# Fitting a minibinder to the edge of a β-sheet

The surface this binder covers is an exposed β-strand edge, together with a neighbouring strand and the loop that follows it. It belongs to a gamma-butyrobetaine hydroxylase-like N-terminal domain-containing protein from Alphaproteobacteria. All structures and binding effects here are computed, not measured in a laboratory.

Target sequence: MPNTDAETVARPWPVELVFQASAKSLRARFDDGMTFEIPYELLRVESPSAEVQGHSAAGKKWVAGKGDVGVLRAEPVGRYAVRLIFDDGHDSGIFTWDWLYRLGRDQDRLLADYRRAVGET

Starting 68-residue minibinder: PSFRPSEEGRYLAINDGGYVIYFEVDDDGNLRIRFEPISEPEEDFPTAESEEEAERYFREFQEEFLRR

Backbone model:
């Protein structure tokens, strides 16, 4: 869909990220005033790794059974991302600040798409 | 590269020429990452000289901390 004006504006930067072990969610606050609660499940199933996203949209893997996944570690990658290490062994996803923002913004649609995809198998 | 440990938590600050990034564990055990722009010369946080060095410092900090 259209993304022209949003693409020409500086992307929001994170102010604070809180990995909440009990809630199994990431609370992400950005410098545009937005605060998102992103379930660890969404982070895992939408991981930006090639293992999940593949090399094209047709190759995307819809990984089921991640409702209770945990995050063990968050490692910085340069000044623009973190790598998340999940307790199911997945550690190849590098989440840029932009990726986290998009997950927070679009989480309802992304989770609905995910649940449809795994329920249709 | 420097750490600023505190008695109540562990901090890793990575000066990237624009931000100081703080890693903390709050009282509930949550990992908190705060981002503060560098606008004050209040701390002598050495910057990592490369992205690989920054990632190594961060990984070593988290491995020591999260394995306790």
């Amino acid at each position: 869909m259209p993304n022209t004006d949003a693409e020409t504006v500086a992307r929001p930067w994170p102010v604070e990220l809180v990995f909440q072990a009990s809630a199994k969610s990431l609370r992400a606050r950005f410098d545009d005033g937005m605060t998102f609660e992103i379930p660890y499940e969404l982070l895992r199933v939408e991981s930006p790794s090639a293992e999940v996203q593949g090399h094209s949209a047709a190759g995307k893997k819809w990984v089921a059974g991640k409702g209770d996944v945990g995050v063990l570690r968050a490692e910085p990658v340069g000044r623009y991302a973190v790598r998340l290490i999940f307790d199911d062994g997945h550690d190849s996803g590098i989440f840029t600040w932009d990726w986290l923002y998009r997950l927070g913004r679009d989480q309802d649609r992304l989770l609905a798409d995910y649940r449809r995809a795994v329920g249709e198998t | 590269p420097s750490f600023r440990p505190s008695e109540e938590g562990r901090y890793l600050a990575i000066n990237d020429g624009g931000y100081v990034i703080y890693f903390e564990v709050d009282d509930d055990g949550n990992l908190r990452i705060r981002f503060e722009p560098i606008s004050e010369p209040e701390e002598d946080f050495p910057t990592a000289e490369s992205e690989e060095e920054a990632e190594r410092y961060f990984r070593e900090f988290q491995e020591e901390f999260l394995r306790r």

The binder's third strand pairs with the target's edge: L31, I33 and F35 form backbone hydrogen bonds with target F19, L17 and V15, respectively. The binder's helix lies along target R73 to G78. Each variant makes a swap in the binder and is compared with the parent, the best design so far.

## Variant 1

Problem: Make a call on D16→E, in the first strand: keep, cut or indifferent?

Solution: Indifferent; predicted binding is flat, and the parent stays. D16 forms a salt bridge with target R79. Glutamate preserves the charge, but its longer side chain cannot be placed reliably.

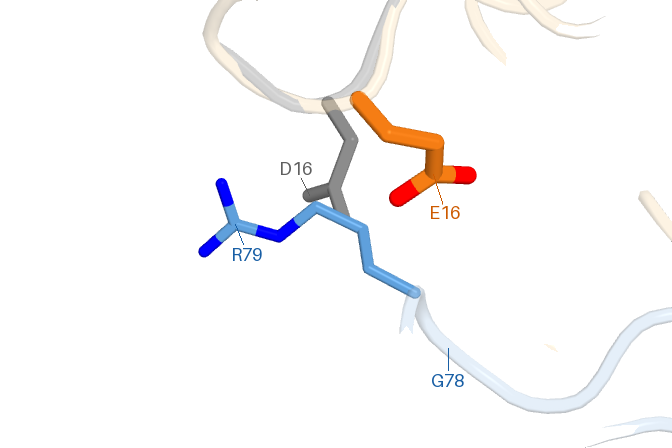
D16→E near target G78 and R79, with the old side chain gray, the new one orange and target residues blue. These views use one predicted model apiece and draw its polar contacts as dashes; only those that persist from model to model count as bonds in the text.

## Variant 2

Problem: For binding to the target, is D16→F an upgrade or a downgrade?

Solution: A large predicted upgrade, and this becomes the parent. Phenylalanine gives up the salt bridge to target R79 and rests against G78, while binder F58 loses contact with target E75. Glycine leaves its backbone exposed, which may suit a flat ring.

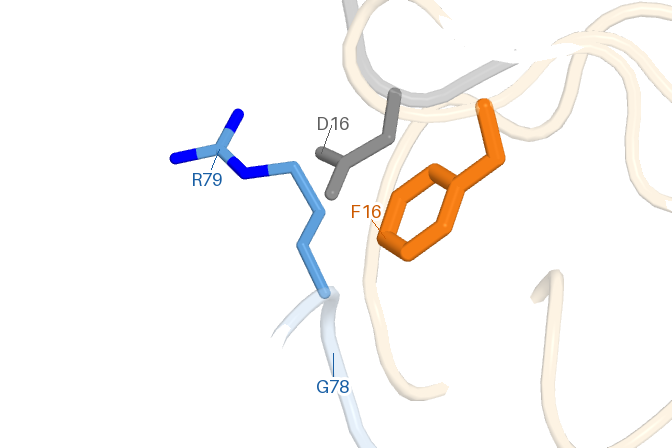
D16→F beside target G78 and R79.

## Variant 3

Problem: Predict the effect of L31→V, in the third strand, on complex formation.

Solution: It is predicted to be about unchanged, so L31 stays. Valine retains the backbone hydrogen bond and packing with target F19 but no longer reaches A74, suggesting that this contact matters little.

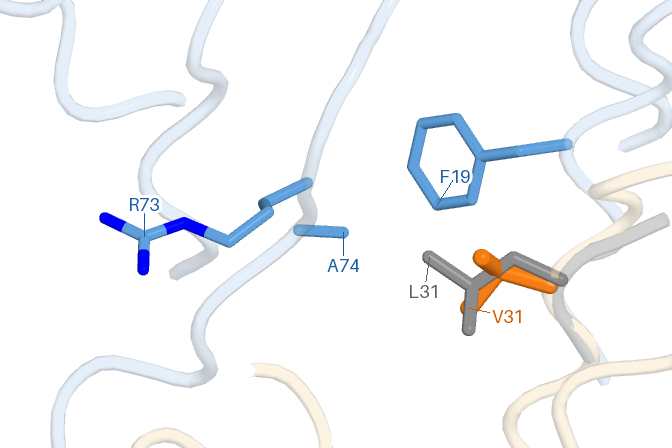
L31→V with target F19, R73 and A74.

## Variant 4

Problem: Keep, cut or indifferent: what is your call on F16→Q?

Solution: Cut; predicted binding worsens. Glutamine only grazes target G78, where the ring made firm contact. Together with the aspartate and glutamate results, this suggests that the loop prefers a broad nonpolar face to a polar tip.

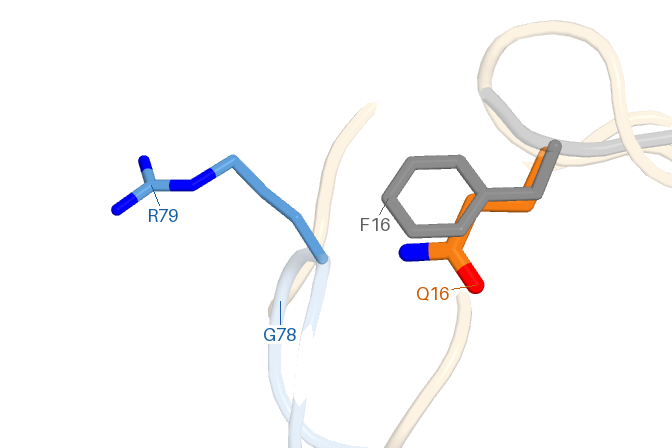
F16→Q near target G78 and R79.

## Variant 5

Problem: Is N30→M, in the third strand, an upgrade or a downgrade?

Solution: A predicted downgrade, so N30 stays. Asparagine hydrogen-bonds to the backbone of target A21, whereas methionine leans on target V18. The nonpolar contact apparently cannot repay the lost bond.

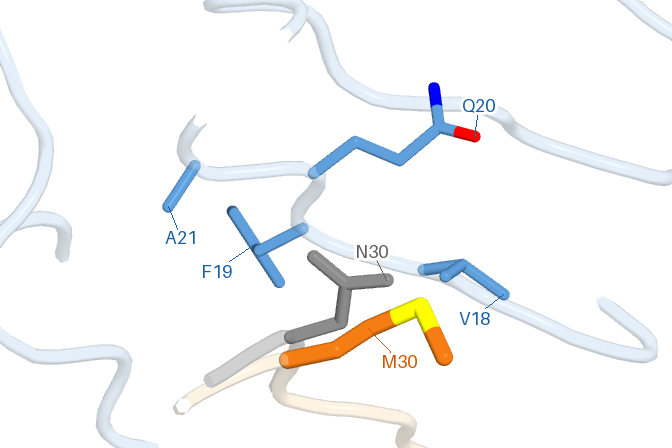
N30→M with target V18, F19, Q20 and A21.

## Variant 6

Problem: How should R32→L, in the third strand, affect complex formation?

Solution: Little change is predicted, and R32 remains. Arginine touches target V18 and forms a salt bridge with E16; leucine keeps only the V18 contact. The bridge may add little because water competes for both charges.

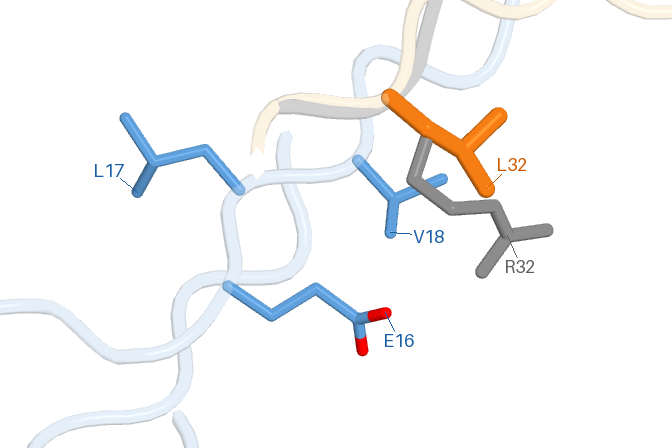
R32→L opposite target E16, L17 and V18.

## Variant 7

Problem: Give a call on the loop swap G17→Q: keep, cut or indifferent?

Solution: Indifferent; modelled binding is flat, so G17 stays. Both residues merely brush target R79. Elsewhere, binder Y19 gains contact with R79, while binder R32 approaches the similarly charged target R27.

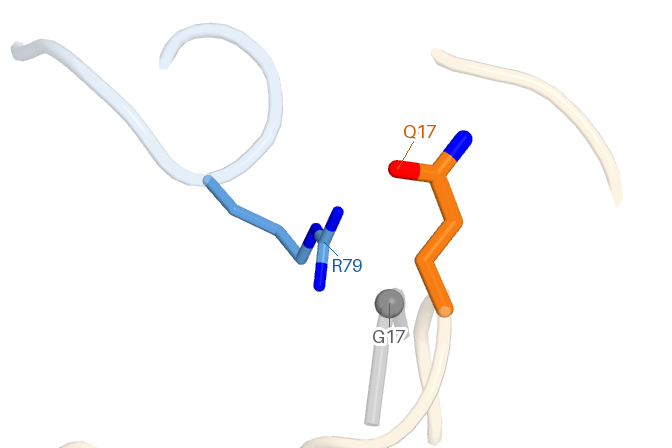
G17→Q near target R79.

## Variant 8

Problem: Does G17→E upgrade or downgrade binding?

Solution: Neither; the prediction is a sideways move, and the parent stands. Glutamate turns a glancing contact with target R79 into a salt bridge. Binder Y19, I33 and E51 gain contacts with target R79, P76 and V77, respectively, while binder R32 loses its packing against E16. These added contacts bring no clear benefit.

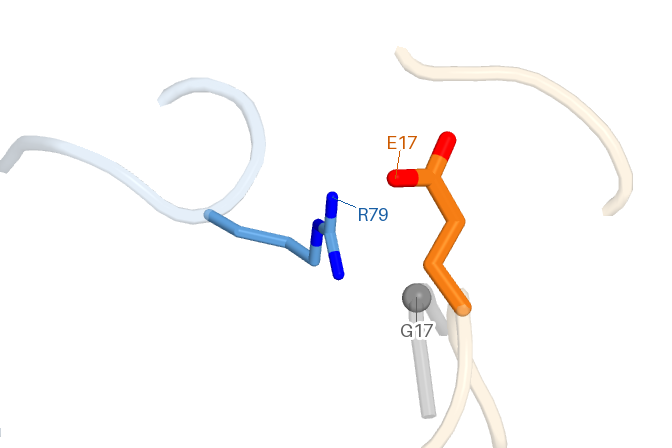
G17→E near target R79.

## Variant 9

Problem: Predict the outcome of R59→S, in the helix, for complex formation.

Solution: It is expected to be essentially unaffected, so R59 stays. Arginine hardly meets target E75, whereas serine hydrogen-bonds to both R73 and E75. Binder E51 also bonds to the backbone of target G78, and binder E63 pairs with R73. The cost of removing water from these polar groups may cancel the gains.

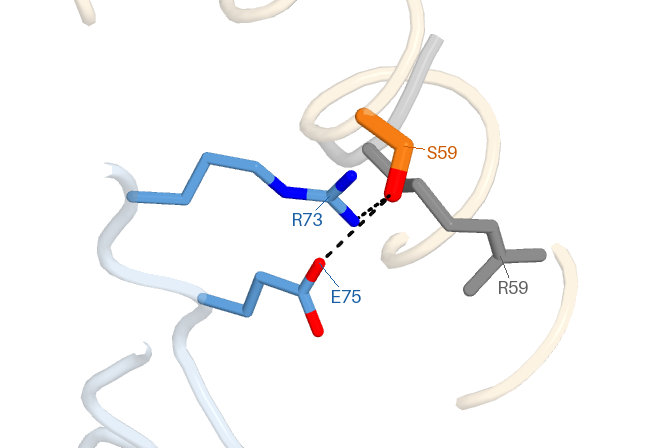
R59→S with target R73 and E75.

## Variant 10

Problem: What is the call on R59→M: keep, cut or indifferent?

Solution: Indifferent; computed binding is level, and the parent is retained. Methionine finds no lasting partner on the target, though binder E51 again bonds to the backbone of target G78. Position 59 seems tolerant of quite different side chains.

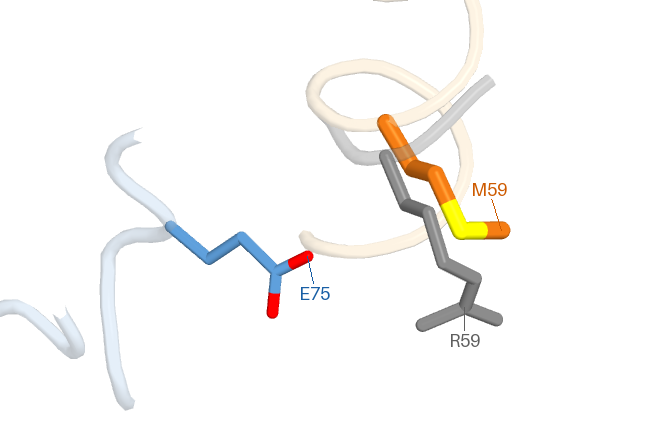
R59→M near target E75.

## Variant 11

Problem: Is the helix swap E51→Q an upgrade or a downgrade for binding?

Solution: A predicted upgrade, which is carried forward. Glutamate simply rests against target G78; glutamine hydrogen-bonds to the backbone of P76 and G78 and contacts V77. Unlike a carboxylate, an amide can donate as well as accept hydrogen bonds, which probably suits this exposed backbone. Binder I21 and F35 also gain contact with target P76, and binder Y19 with R79.

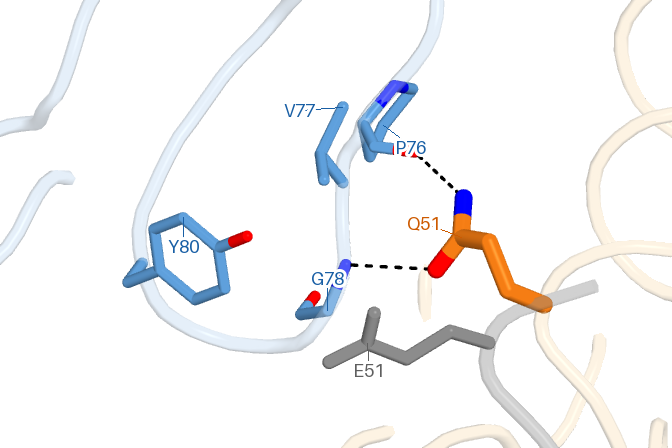
E51→Q with target P76, V77, G78 and Y80.

## Variant 12

Problem: Predict what G29→N, in the third strand, does to complex formation.

Solution: Complex formation is predicted to be favoured, making this the parent. Glycine has no consistent target contact, and asparagine only skims target F19 and A21. Binder E63 gains a salt bridge with target R73, but that also appeared in variant 9 without benefit. The contacts leave the gain largely unexplained.

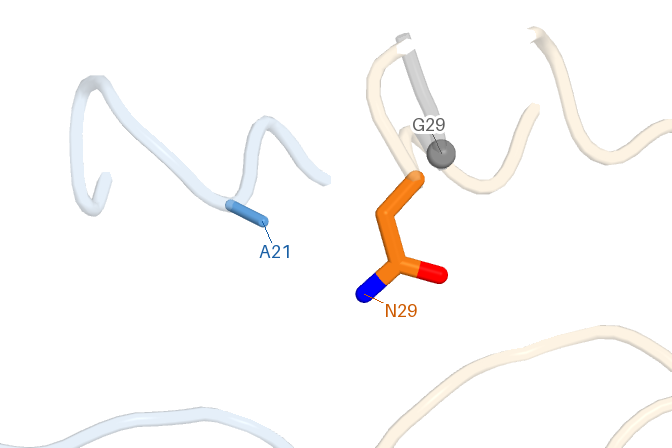
G29→N near target A21.

## Variant 13

Problem: Keep, cut or indifferent: how do you judge F65→Y, in the helix?

Solution: Indifferent; predicted binding holds level, and F65 stays. Neither ring engages the target consistently, so the added hydroxyl has no evident role at the interface.

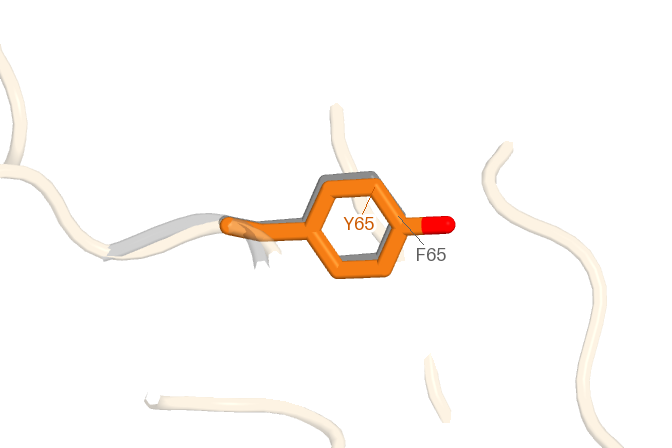
F65→Y, with no target residue close enough to draw.

## Variant 14

Problem: For binding, is L31→Y an upgrade or a downgrade?

Solution: A large predicted downgrade, so it is dropped. Tyrosine preserves leucine's contacts with target F19 and adds a hydrogen bond to the backbone of L72. However, binder F35, F58 and R59 lose their packing against target P76, E75 and R73, respectively. R59 now pairs with E75 but sits near the positive R73, and binder R32 gains packing against target E16. The bulky ring may disturb the fit along this second target strand.

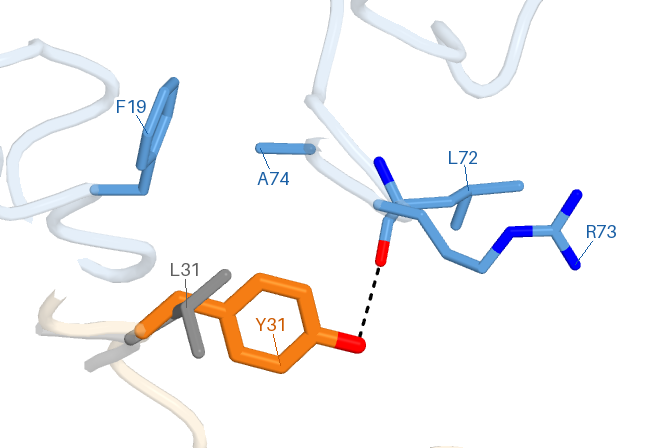
L31→Y with target F19, L72, R73 and A74.

## Variant 15

Problem: What effect on complex formation do you expect from L31→W?

Solution: It is predicted to be strongly disfavoured, and L31 stays. Tryptophan holds on to target F19 and also reaches V71, R73 and A74, yet binder F35, F58 and R59 lose the same packing as with tyrosine. Since the smaller valine is tolerated, excess bulk is the likely cause.

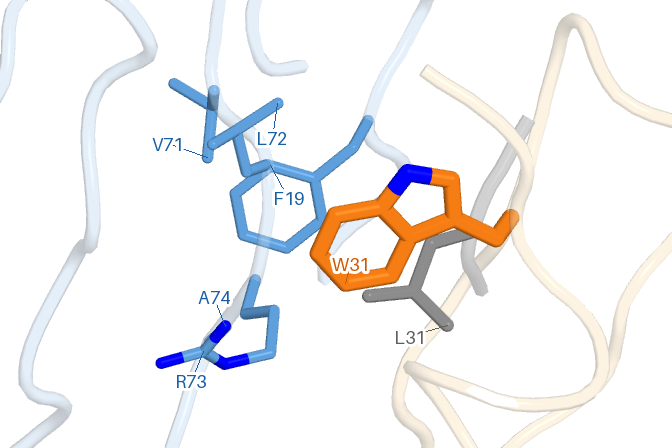
L31→W with target F19, V71, L72, R73 and A74.

## Variant 16

Problem: Make a call on Q51→T: keep, cut or indifferent?

Solution: Cut; modelled binding weakens. Threonine makes only faint contact with target V77 and G78 and loses glutamine's bonds to the target backbone. Binder F35 also loses contact with target P76. Although polar, threonine is probably too short to span the gap.

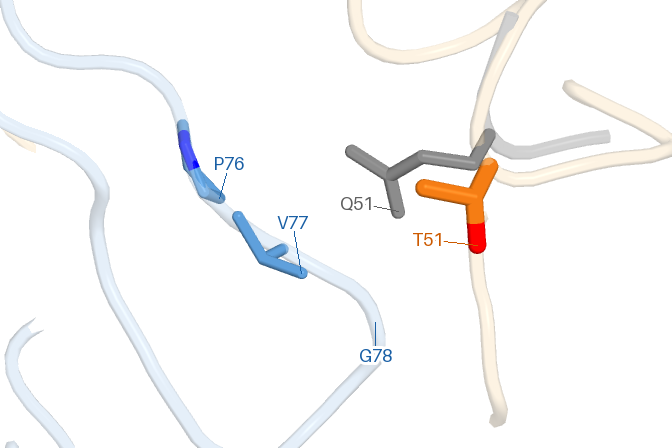
Q51→T beside target P76, V77 and G78.

## Variant 17

Problem: Is Y19→Q, in the second strand, an upgrade or a downgrade?

Solution: A predicted upgrade, and it becomes the parent. Tyrosine lies against target R79, whereas glutamine scarcely reaches it. That packing appears dispensable, but the contacts do not explain the improvement.

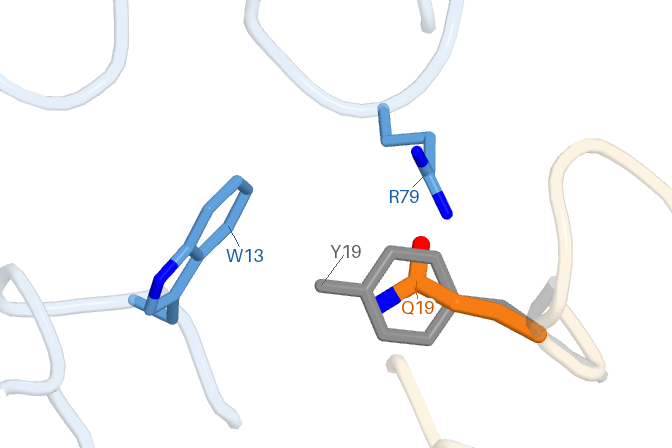
Y19→Q with target W13 and R79.

## The resulting design

Variant 17 is the best overall. It carries D16→F/Y19→Q/G29→N/E51→Q and is predicted to bind far better than the starting design.

Final sequence: PSFRPSEEGRYLAINFGGQVIYFEVDDDNNLRIRFEPISEPEEDFPTAESQEEAERYFREFQEEFLRR

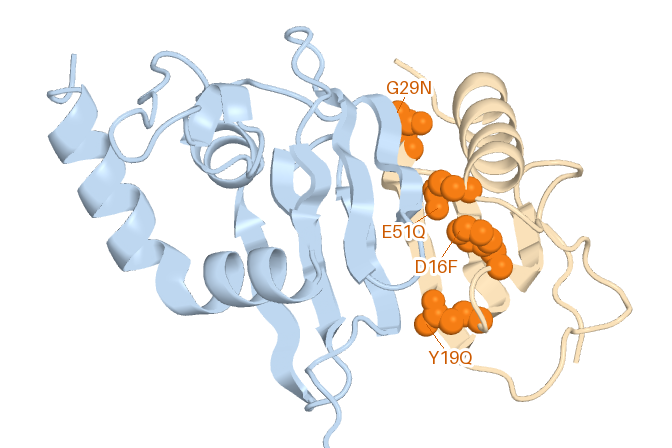
The whole final complex, with the target pale blue, the binder pale orange and side chains that differ from the start as orange spheres.

## What this target wants

The predictions favour a binder that pairs with the target's strand edge through the backbone of L31, I33 and F35. Binder F35 also nestles among target P14, L17, P76 and W97. Binder I21, F23 and F58 gather around P76, and binder Q62 bonds to the backbone of target A74. Of these binder positions only 31 is varied, so the others' importance is inferred from structure.

Among the side chains compared, the predictions favour an aromatic ring at binder position 16 against target G78, glutamine at 51 to reach the backbone of target P76 and G78, and asparagine at 30 for the backbone of target A21. Position 31 suits a modest aliphatic residue, leucine or valine. Binder N29 and Q19 are also preferred, for less clear reasons.

The predictions argue against large aromatics at 31, acidic residues or glutamine at 16, methionine at 30, and a short or acidic residue at 51. Swaps at 17, 32, 59 and 65 change predicted binding little, even when salt bridges come or go, so extra contacts alone are a poor reason to keep a swap.